# Side chains at the interface of a minibinder and an arginine repressor

A lone tyrosine stands out on the β-sheet of this target, the arginine repressor from Bacilli. Leucines and isoleucines form a hydrophobic patch beside it, bordered by an acidic turn.

Target sequence: MKKSERLDLIKKIVLSHDIETQHELLALLKEQGLELTQATISRDMNEIGIVKIPSGSGPYIYGLSQDSGKKITQRPLSIRSSILSISEKNQGLKQHLYLKVVPGNAMVMKRYLYTDFAERIFGVIEDDDSILLLAKTEADADYIRDEVSRWVTNKSS

Starting binder, 84 residues: SRRRRTLIDAETVREVIRMGRAAGVLRVRRSSRVVVTLVLQLGEDRVLVVIVERVGPDLFLLSLREEPKANLPRLDEEIARSVR

Structure prediction before any mutation:
């Protein structure tokens, strides 16, 4: 099977199933006649841009990142909905933002922040579920806070 | 189980220190084991705690969390214990 056909099949499976683990993904691919090593599936998932996303009322599942080569979407915000909270502006942290994110998604969220705001960011310190963002100026921090606050998952129905 | 240690950019840490000191919102603690704790005031009663370990030339993040300001004395005890 050609690489492009393999990546398309992986993408199709991820979009059509609620998959929590790499082992589950490998099992579904095997049912379709495709046996991959862990090394190969890990590289393929990274190349496609597969990340953990919320599944509504259930656990986090694999899904596609907004940046994974998909330019236009009517529901663009799967990775952006990874932001659970953003620190309020206050007298002490005018150039810093503290973000809580879905555990395991901090590295991908860091990439998206740089994609959208590279010229405004001095640097980022991230853990598994949290990000400390240092903006270049107070105005840059204000801008990022305003934009990112629209991304915060609010579970409003 | 074992936490993944995150290598962090030393230049970013230095700039956080510089800006926090200039704004009067930073408290830095060092231990004998080259652990650095940065405490950034978030507001009236809240702080952001950043705990960094130096291992040779590299900096690793040990903790990034928000705390009530009242927890700072207990944090000092925790840091002393964790670097022994």

Every structure here was predicted, and every verdict on binding came from scoring those modelled interfaces, with nothing measured.

In the starting model, the binder's first helix laid Thr12, Glu15 and Met19 across the target surface around Phe122, Ile125 and Leu134. From the binder's strands, Leu48 and Leu64 met that tyrosine, Tyr98, and its neighbour Leu132. All substitutions were in the binder, each set made on the best design so far, the incumbent. Residues numbered above 84 belong to the target, and lower numbers to the binder unless stated otherwise.

## Glu15Arg/Leu64Ala/Arg65Gln/Glu66Asp

Glu15 rested against the target's Phe122 and Leu134. On the fourth strand, Leu64 sat among Tyr98, Ser130, Ile131 and Leu132, while Arg65 and Glu66 grazed Tyr98. The design scored far below the starting binder and could not be placed reliably. Shortening the leucine may have emptied a hydrophobic site, though the charge reversal at position 15 could also have mattered.

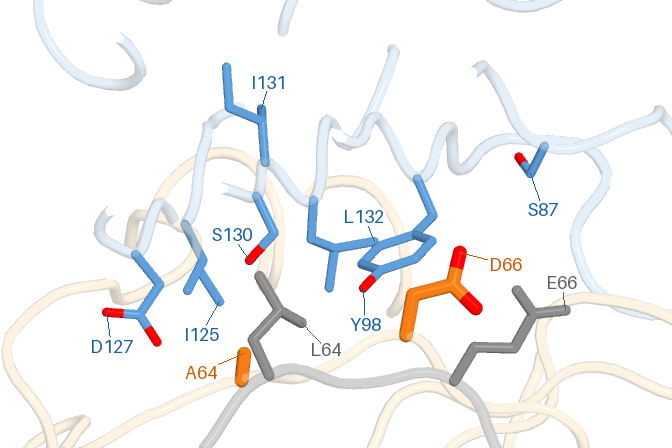
Leu64Ala and Glu66Asp, overlaid on the earlier pose near target Tyr98 and Leu132, with old side chains gray, new ones orange and target residues blue. Only one of the repeated predictions is pictured each time, with dashes for its possible hydrogen bonds; the discussion ignores those that don't recur across predictions.

## Arg4Pro/Thr12Val/Leu61Thr

Arg4, in the N-terminal loop, brushed the target's Met107. Thr12 lay on Gly123 and Ile125, and Leu61, on the fourth strand, met Ile125 and Asp127. Together the substitutions were predicted to strengthen binding greatly, and all three were carried forward.

Val12 kept the same partners, Pro4 made no lasting contact, and Thr61 hydrogen-bonded to the backbone of Glu126 while staying against Asp127. Leu64 gained contact with Ile125 and a backbone hydrogen bond to Tyr98, and Leu42 reached His96. Valine plausibly suited the nonpolar patch and a hydroxyl the polar turn, but their contributions were not separated.

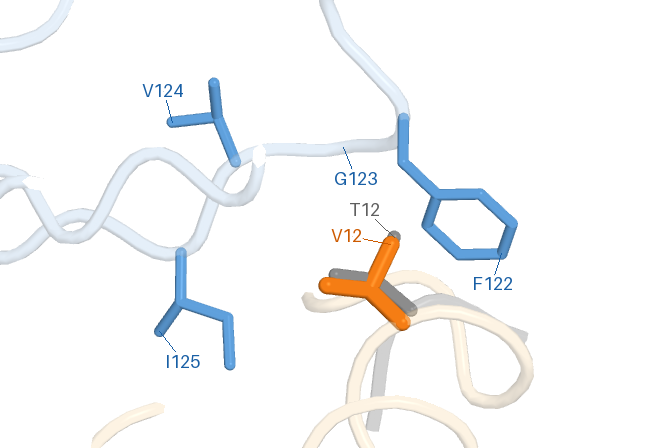
Thr12Val beside target Gly123 and Ile125.

## Val13Glu/Gln41His/Thr61Ile/Glu66Lys

Val13 in the helix and Gln41 on the second strand lightly touched the target's Ile125 and Gly92, respectively. Thr61 held its bond to Glu126, and Glu66 leaned on Tyr98. This was a far poorer predicted binder, with no dependable pose. Isoleucine cannot make threonine's side-chain hydrogen bond, and a carboxylate near Ile125 may have added to the cost.

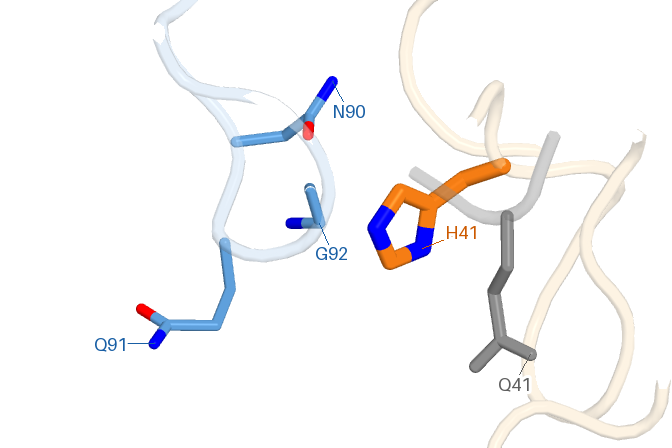
Gln41His near target Asn90, Gln91 and Gly92.

## Arg3Gly/Glu11Gln/Leu48His/Val50Ala

Arg3 skimmed the target's Asp128, and Glu11 lay against Phe122. On the third strand, Leu48 covered Tyr98 and Leu132, with Val50 just reaching the latter. The design fell far below the incumbent, and its placement was uncertain. A polar histidine beside a shortened neighbour probably made a poor cover for Leu132.

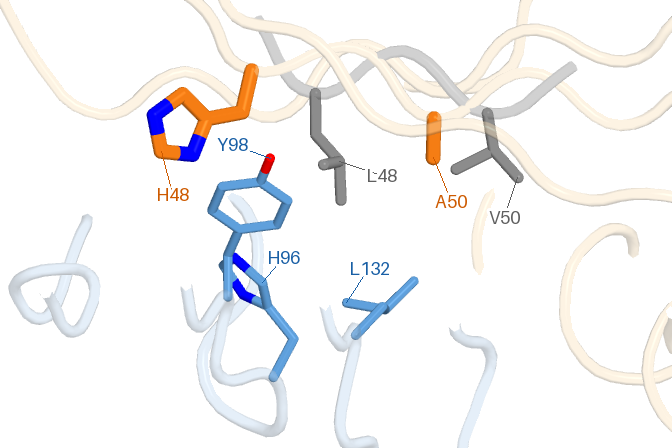
Leu48His and Val50Ala, overlaid on the earlier pose by target His96, Tyr98 and Leu132.

## Thr6Val/Met19Phe/Leu64Ser

Thr6 contacted the target's Glu126, and Met19 met Gln95 and Leu134. Leu64 nestled between Tyr98, Ile125 and Leu132, its backbone bonded to Tyr98 and Ser130. Predicted binding weakened sharply, and no convincing complex emerged. Serine would leave much of the leucine's space unfilled, and a rigid phenylalanine may not have fitted where methionine could bend.

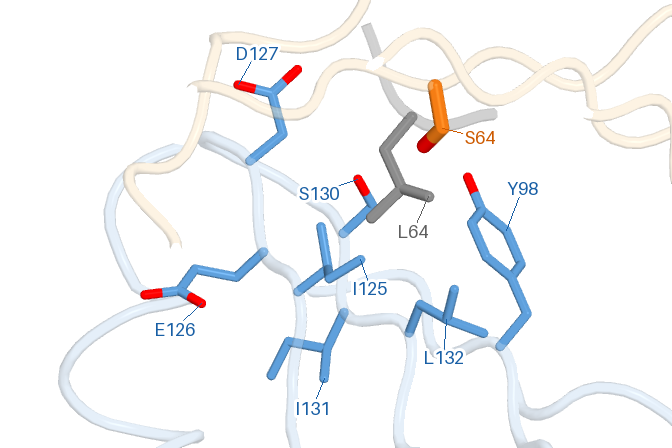
Leu64Ser, overlaid on the earlier pose among target Tyr98, Ile125, Ser130 and Leu132.

## Glu15Ala/Leu40Val/Gln41Met

Glu15 lay along the target's Phe122 and Leu134, while on the second strand Leu40 met Leu93 and Gln41 grazed Gly92. The result scored far below the incumbent and had no trustworthy pose. Alanine and valine both shortened contacting side chains, so lost reach is a reasonable guess; even glutamate offers methylene groups to a hydrophobic neighbour.

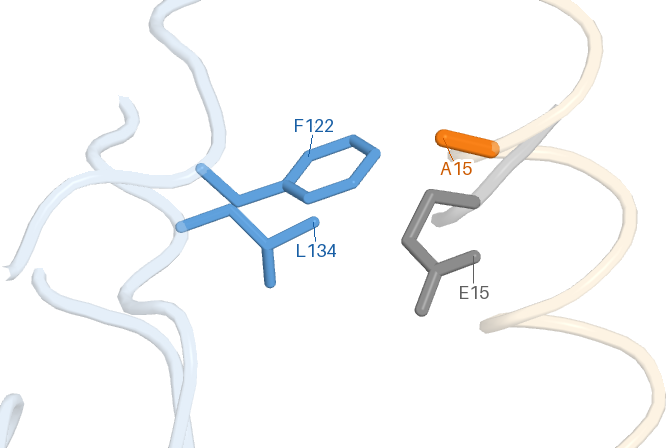
Glu15Ala, overlaid on the earlier pose beside target Phe122 and Leu134.

## Leu40Ile/Gly43Ser/Leu64Gln

Leu40 touched the target's Leu93, the loop residue Gly43 skirted Asn90 and Gly92, and Leu64 occupied its site beside Tyr98. The design was a poorer predicted binder, though by less than the earlier losses.

Ile40 only brushed Leu132, and Ser43 only Asn90. Gln64 stayed against Tyr98 and hydrogen-bonded to Ser130 and the backbone of Ile125, but gave up packing with Ile131 and Leu132. Those polar bonds may have partly repaid the lost hydrophobic contact.

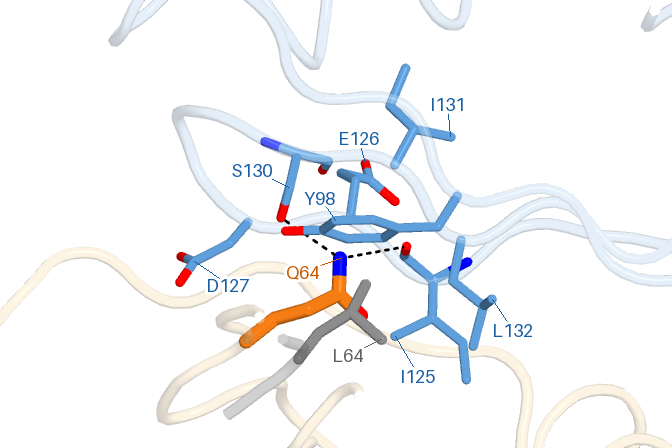
Leu64Gln among target Tyr98, Ile125, Asp127 and Ser130.

## Ile17Glu/Thr61Ala/Leu62Arg/Arg84Gln

Ile17 in the helix and the terminal Arg84 had no stable target partners. Thr61 bonded to the backbone of Glu126, and Leu62 just reached Asp127. These substitutions were predicted to weaken binding greatly.

The binder shifted, leaving Ala61 in faint contact with Ile125 and Glu126 and the other new residues without steady partners. Even Arg62 found no salt bridge at the acidic turn. Loss of the threonine hydroxyl was a likely contributor, although Glu17 could have disturbed the binder's own fold.

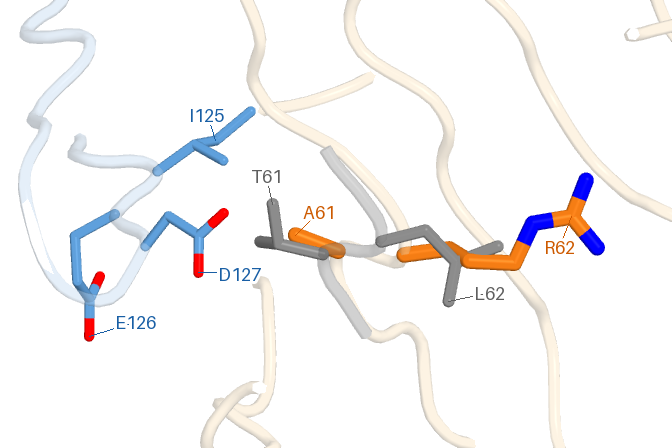
Thr61Ala and Leu62Arg near target Ile125, Glu126 and Asp127.

## Val16Asn/Ala23Thr/Leu40Trp/Ser63Arg

Val16, in the helix, sat on the target's Leu134, and Leu40 on Leu93. Ala23 and Ser63 made glancing contact with Gly92 and Asp127, respectively. The design scored far below the incumbent, without a well-defined pose. Asparagine would put a polar amide against a leucine, and tryptophan may have crowded the region around Leu93.

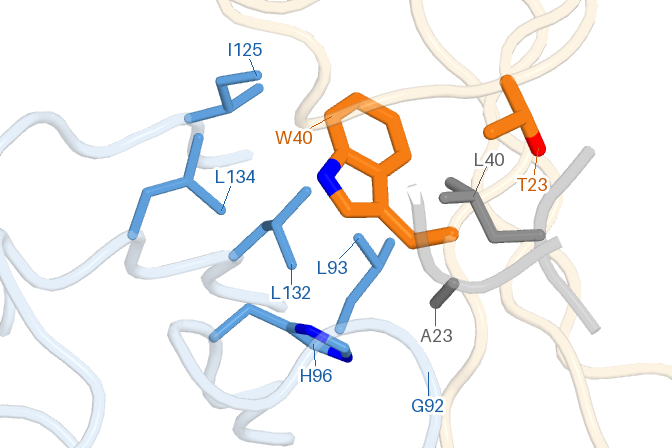
Leu40Trp and Ala23Thr with target Gly92, Leu93, His96 and Leu132.

## Thr6His/Val16Trp/Met19His

Thr6 lay against the target's Glu126, Val16 against Leu134, and Met19 against Gln95 and Leu134. A much poorer predicted binder resulted.

The new contacts looked attractive: His6 hydrogen-bonded to Glu126, His19 to Gln95, and Trp16 spread over His96, Ile125, Leu132 and Leu134. However, the binder moved, Ile8 and Val12 both came off Ile125, and Val12 also left Gly123. The bulky indole may have won its contacts by displacing the existing packing.

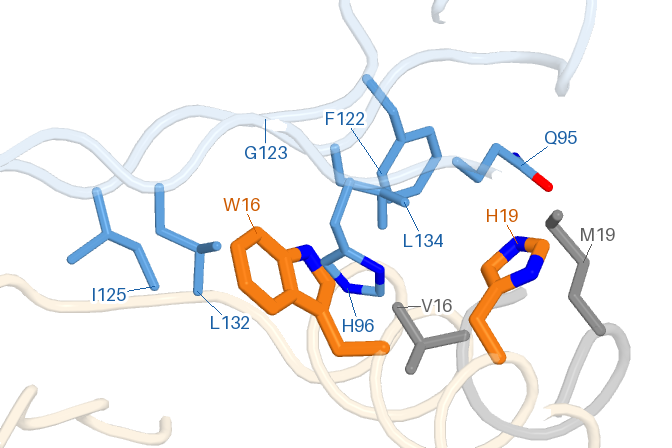
Val16Trp and Met19His against target Gln95, His96, Ile125 and Leu134.

## Gly20Phe/Leu40Ile/Leu48Ile/Arg65Tyr

The helical Gly20 lay at the edge of the target's Leu93, which Leu40 contacted more fully. Leu48 covered Tyr98 and Leu132, and Arg65 brushed Tyr98. Binding was predicted to weaken severely, and no reliable arrangement was found. There may have been no room for a ring at position 20, and isoleucine, branching nearer the backbone, need not fit where leucine does.

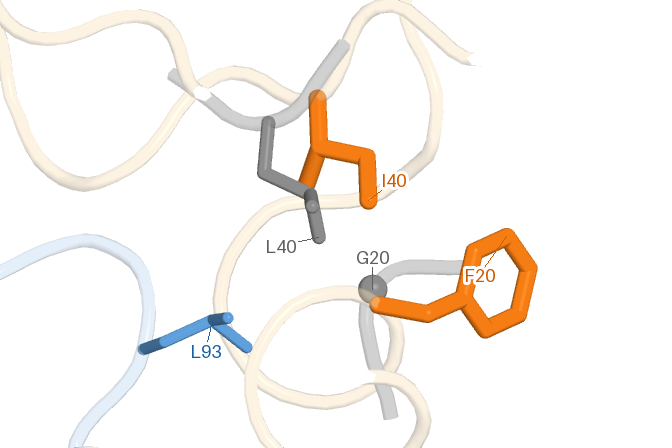
Gly20Phe and Leu40Ile, overlaid on the earlier pose beside target Leu93.

## Thr6Val/Leu62Trp/Leu64Ala

Thr6 met the target's Glu126, Leu62 grazed Asp127, and Leu64 filled the space between Tyr98, Ile125 and Leu132. This combination scored far below the incumbent.

Val6 scarcely reached Glu126, and Trp62 found no steady partner. Ala64 made backbone hydrogen bonds to Asp127 and Ser130 but had none of the leucine's packing, which suggests that backbone bonding alone was not enough there.

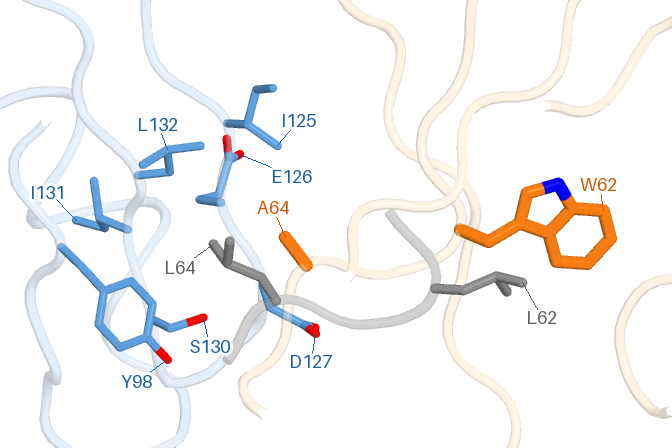
Leu64Ala and Leu62Trp near target Tyr98, Asp127, Ser130 and Leu132.

## Ile8Val/Glu11Ala/Met19Arg/Gln41Pro

Ile8, just before the helix, rested on the target's Ile125, and Glu11 on Phe122. Met19 touched Gln95 and Leu134, while Gln41 skimmed Gly92. The design was a better predicted binder and became the incumbent, with all four substitutions retained.

Val8 kept Ile125, and Ala11 largely withdrew from Phe122. Arg19 still lay on Leu134 but added hydrogen bonds to His96 and the backbone of Ala135. Pro41 met Leu93 and made a backbone hydrogen bond to Asn90. The binder's Arg5 and Leu7 also engaged a target helix, at target Ser42 and Arg43, although Leu64 lost its Ile125 contact and its bond to Tyr98. Arginine plausibly combined a greasy stem with a polar tip, and proline may have steadied the local backbone, but neither was tested alone.

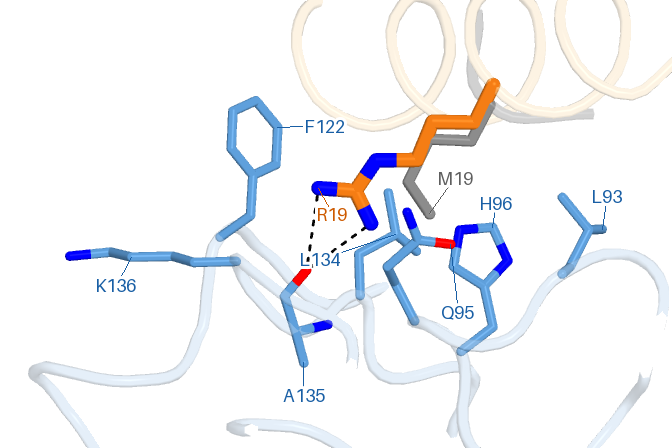
Met19Arg near target His96, Leu134 and Ala135, with the old binder overlaid on the new pose.

## Ser1Ala/Arg5Leu/Ala11Val/Leu64Met

Ser1 touched target Thr21, while Arg5 lay on target Gln38 and bonded through its backbone to target Ser42. Ala11 grazed Phe122, and Leu64 remained against Tyr98 and Leu132. The substitutions were predicted to weaken binding by a wide margin.

In a shifted pose, Met64 kept Leu132 but lost Tyr98, and Val11 remained marginal. Ala1 and Leu5 left their predecessors' partners, and Thr6, Leu7 and Val8 lost their packing too. A new salt bridge from Arg3 to Glu126 apparently could not make up for the displaced loop and the altered fit at position 64.

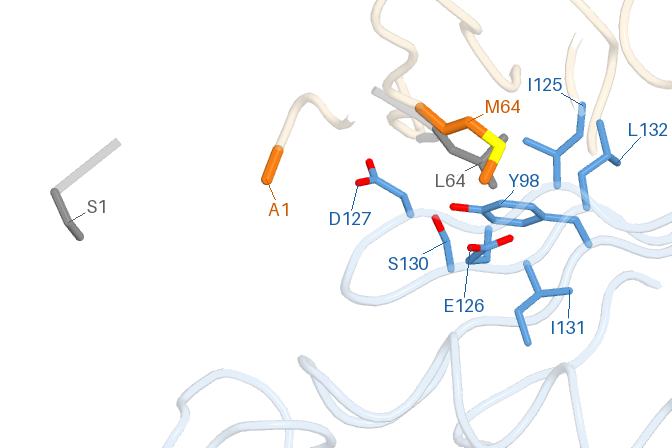
Leu64Met and Ser1Ala with target Tyr98, Asp127 and Leu132.

## Arg19Met/Ala23Glu/Val25Ile

Arg19 bonded to the target's His96 and Ala135, Ala23 brushed Gly92 and Leu93, and Val25, in the following loop, sat on Leu93. The design scored far below the incumbent.

Met19 retained packing against His96 and Leu134 without the hydrogen bonds. Glu23 pressed against Leu93, Ile25 disengaged, and Pro41 lost its bond to Asn90. This fits a role for arginine's polar tip, though placing a charge against Leu93 could also explain the loss.

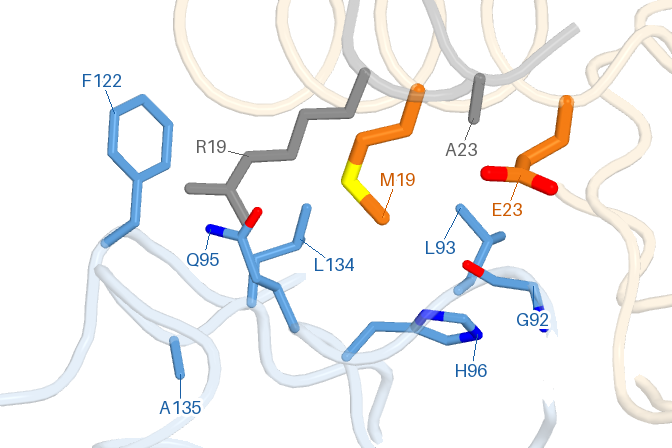
Arg19Met and Ala23Glu near target Leu93, His96, Leu134 and Ala135.

## What the target asks of a binder

The best design overall was Arg4Pro/Ile8Val/Glu11Ala/Thr12Val/Met19Arg/Gln41Pro/Leu61Thr, a far better predicted binder than the start, with a confidently modelled interface.

Final sequence: SRRPRTLVDAAVVREVIRRGRAAGVLRVRRSSRVVVTLVLPLGEDRVLVVIVERVGPDLFTLSLREEPKANLPRLDEEIARSVR

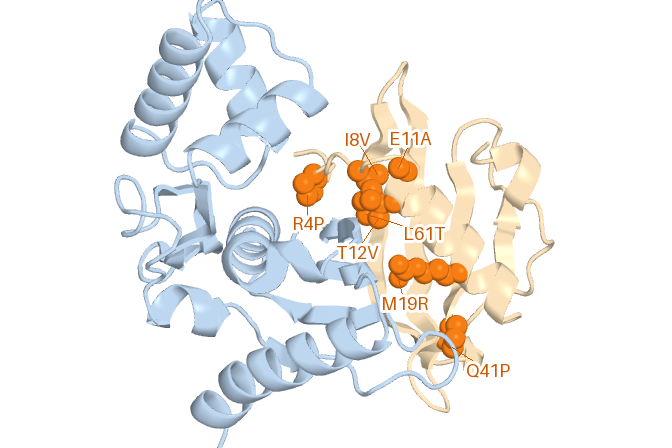
The final complex, with the target pale blue, the binder pale orange and side chains that differ from the start shown as orange spheres.

Because substitutions always came in groups, the preferences at single positions are inferences. The predictions favored moderately sized aliphatic side chains over the target's hydrophobic patch: binder Leu48 and Leu64 on Tyr98 and Leu132, valines at 8, 12 and 16 across Ile125 and Leu134, and Val25, Leu40 and Pro41 around Leu93. Every design that replaced Leu64 scored lower, least severely the one with glutamine.

At the rim, they favored side chains that could both pack and hydrogen-bond, with Thr61 reaching the backbone of Glu126 and Arg19 reaching His96 and Ala135. Glu15 stayed along Phe122, and the N-terminal loop lay against the target's helix. The predictions argued against shortening these contact residues, putting polar groups at 16 or 48, and forcing large aromatics into 16, 20 or 40, since new contacts seemed to help little when established packing was lost.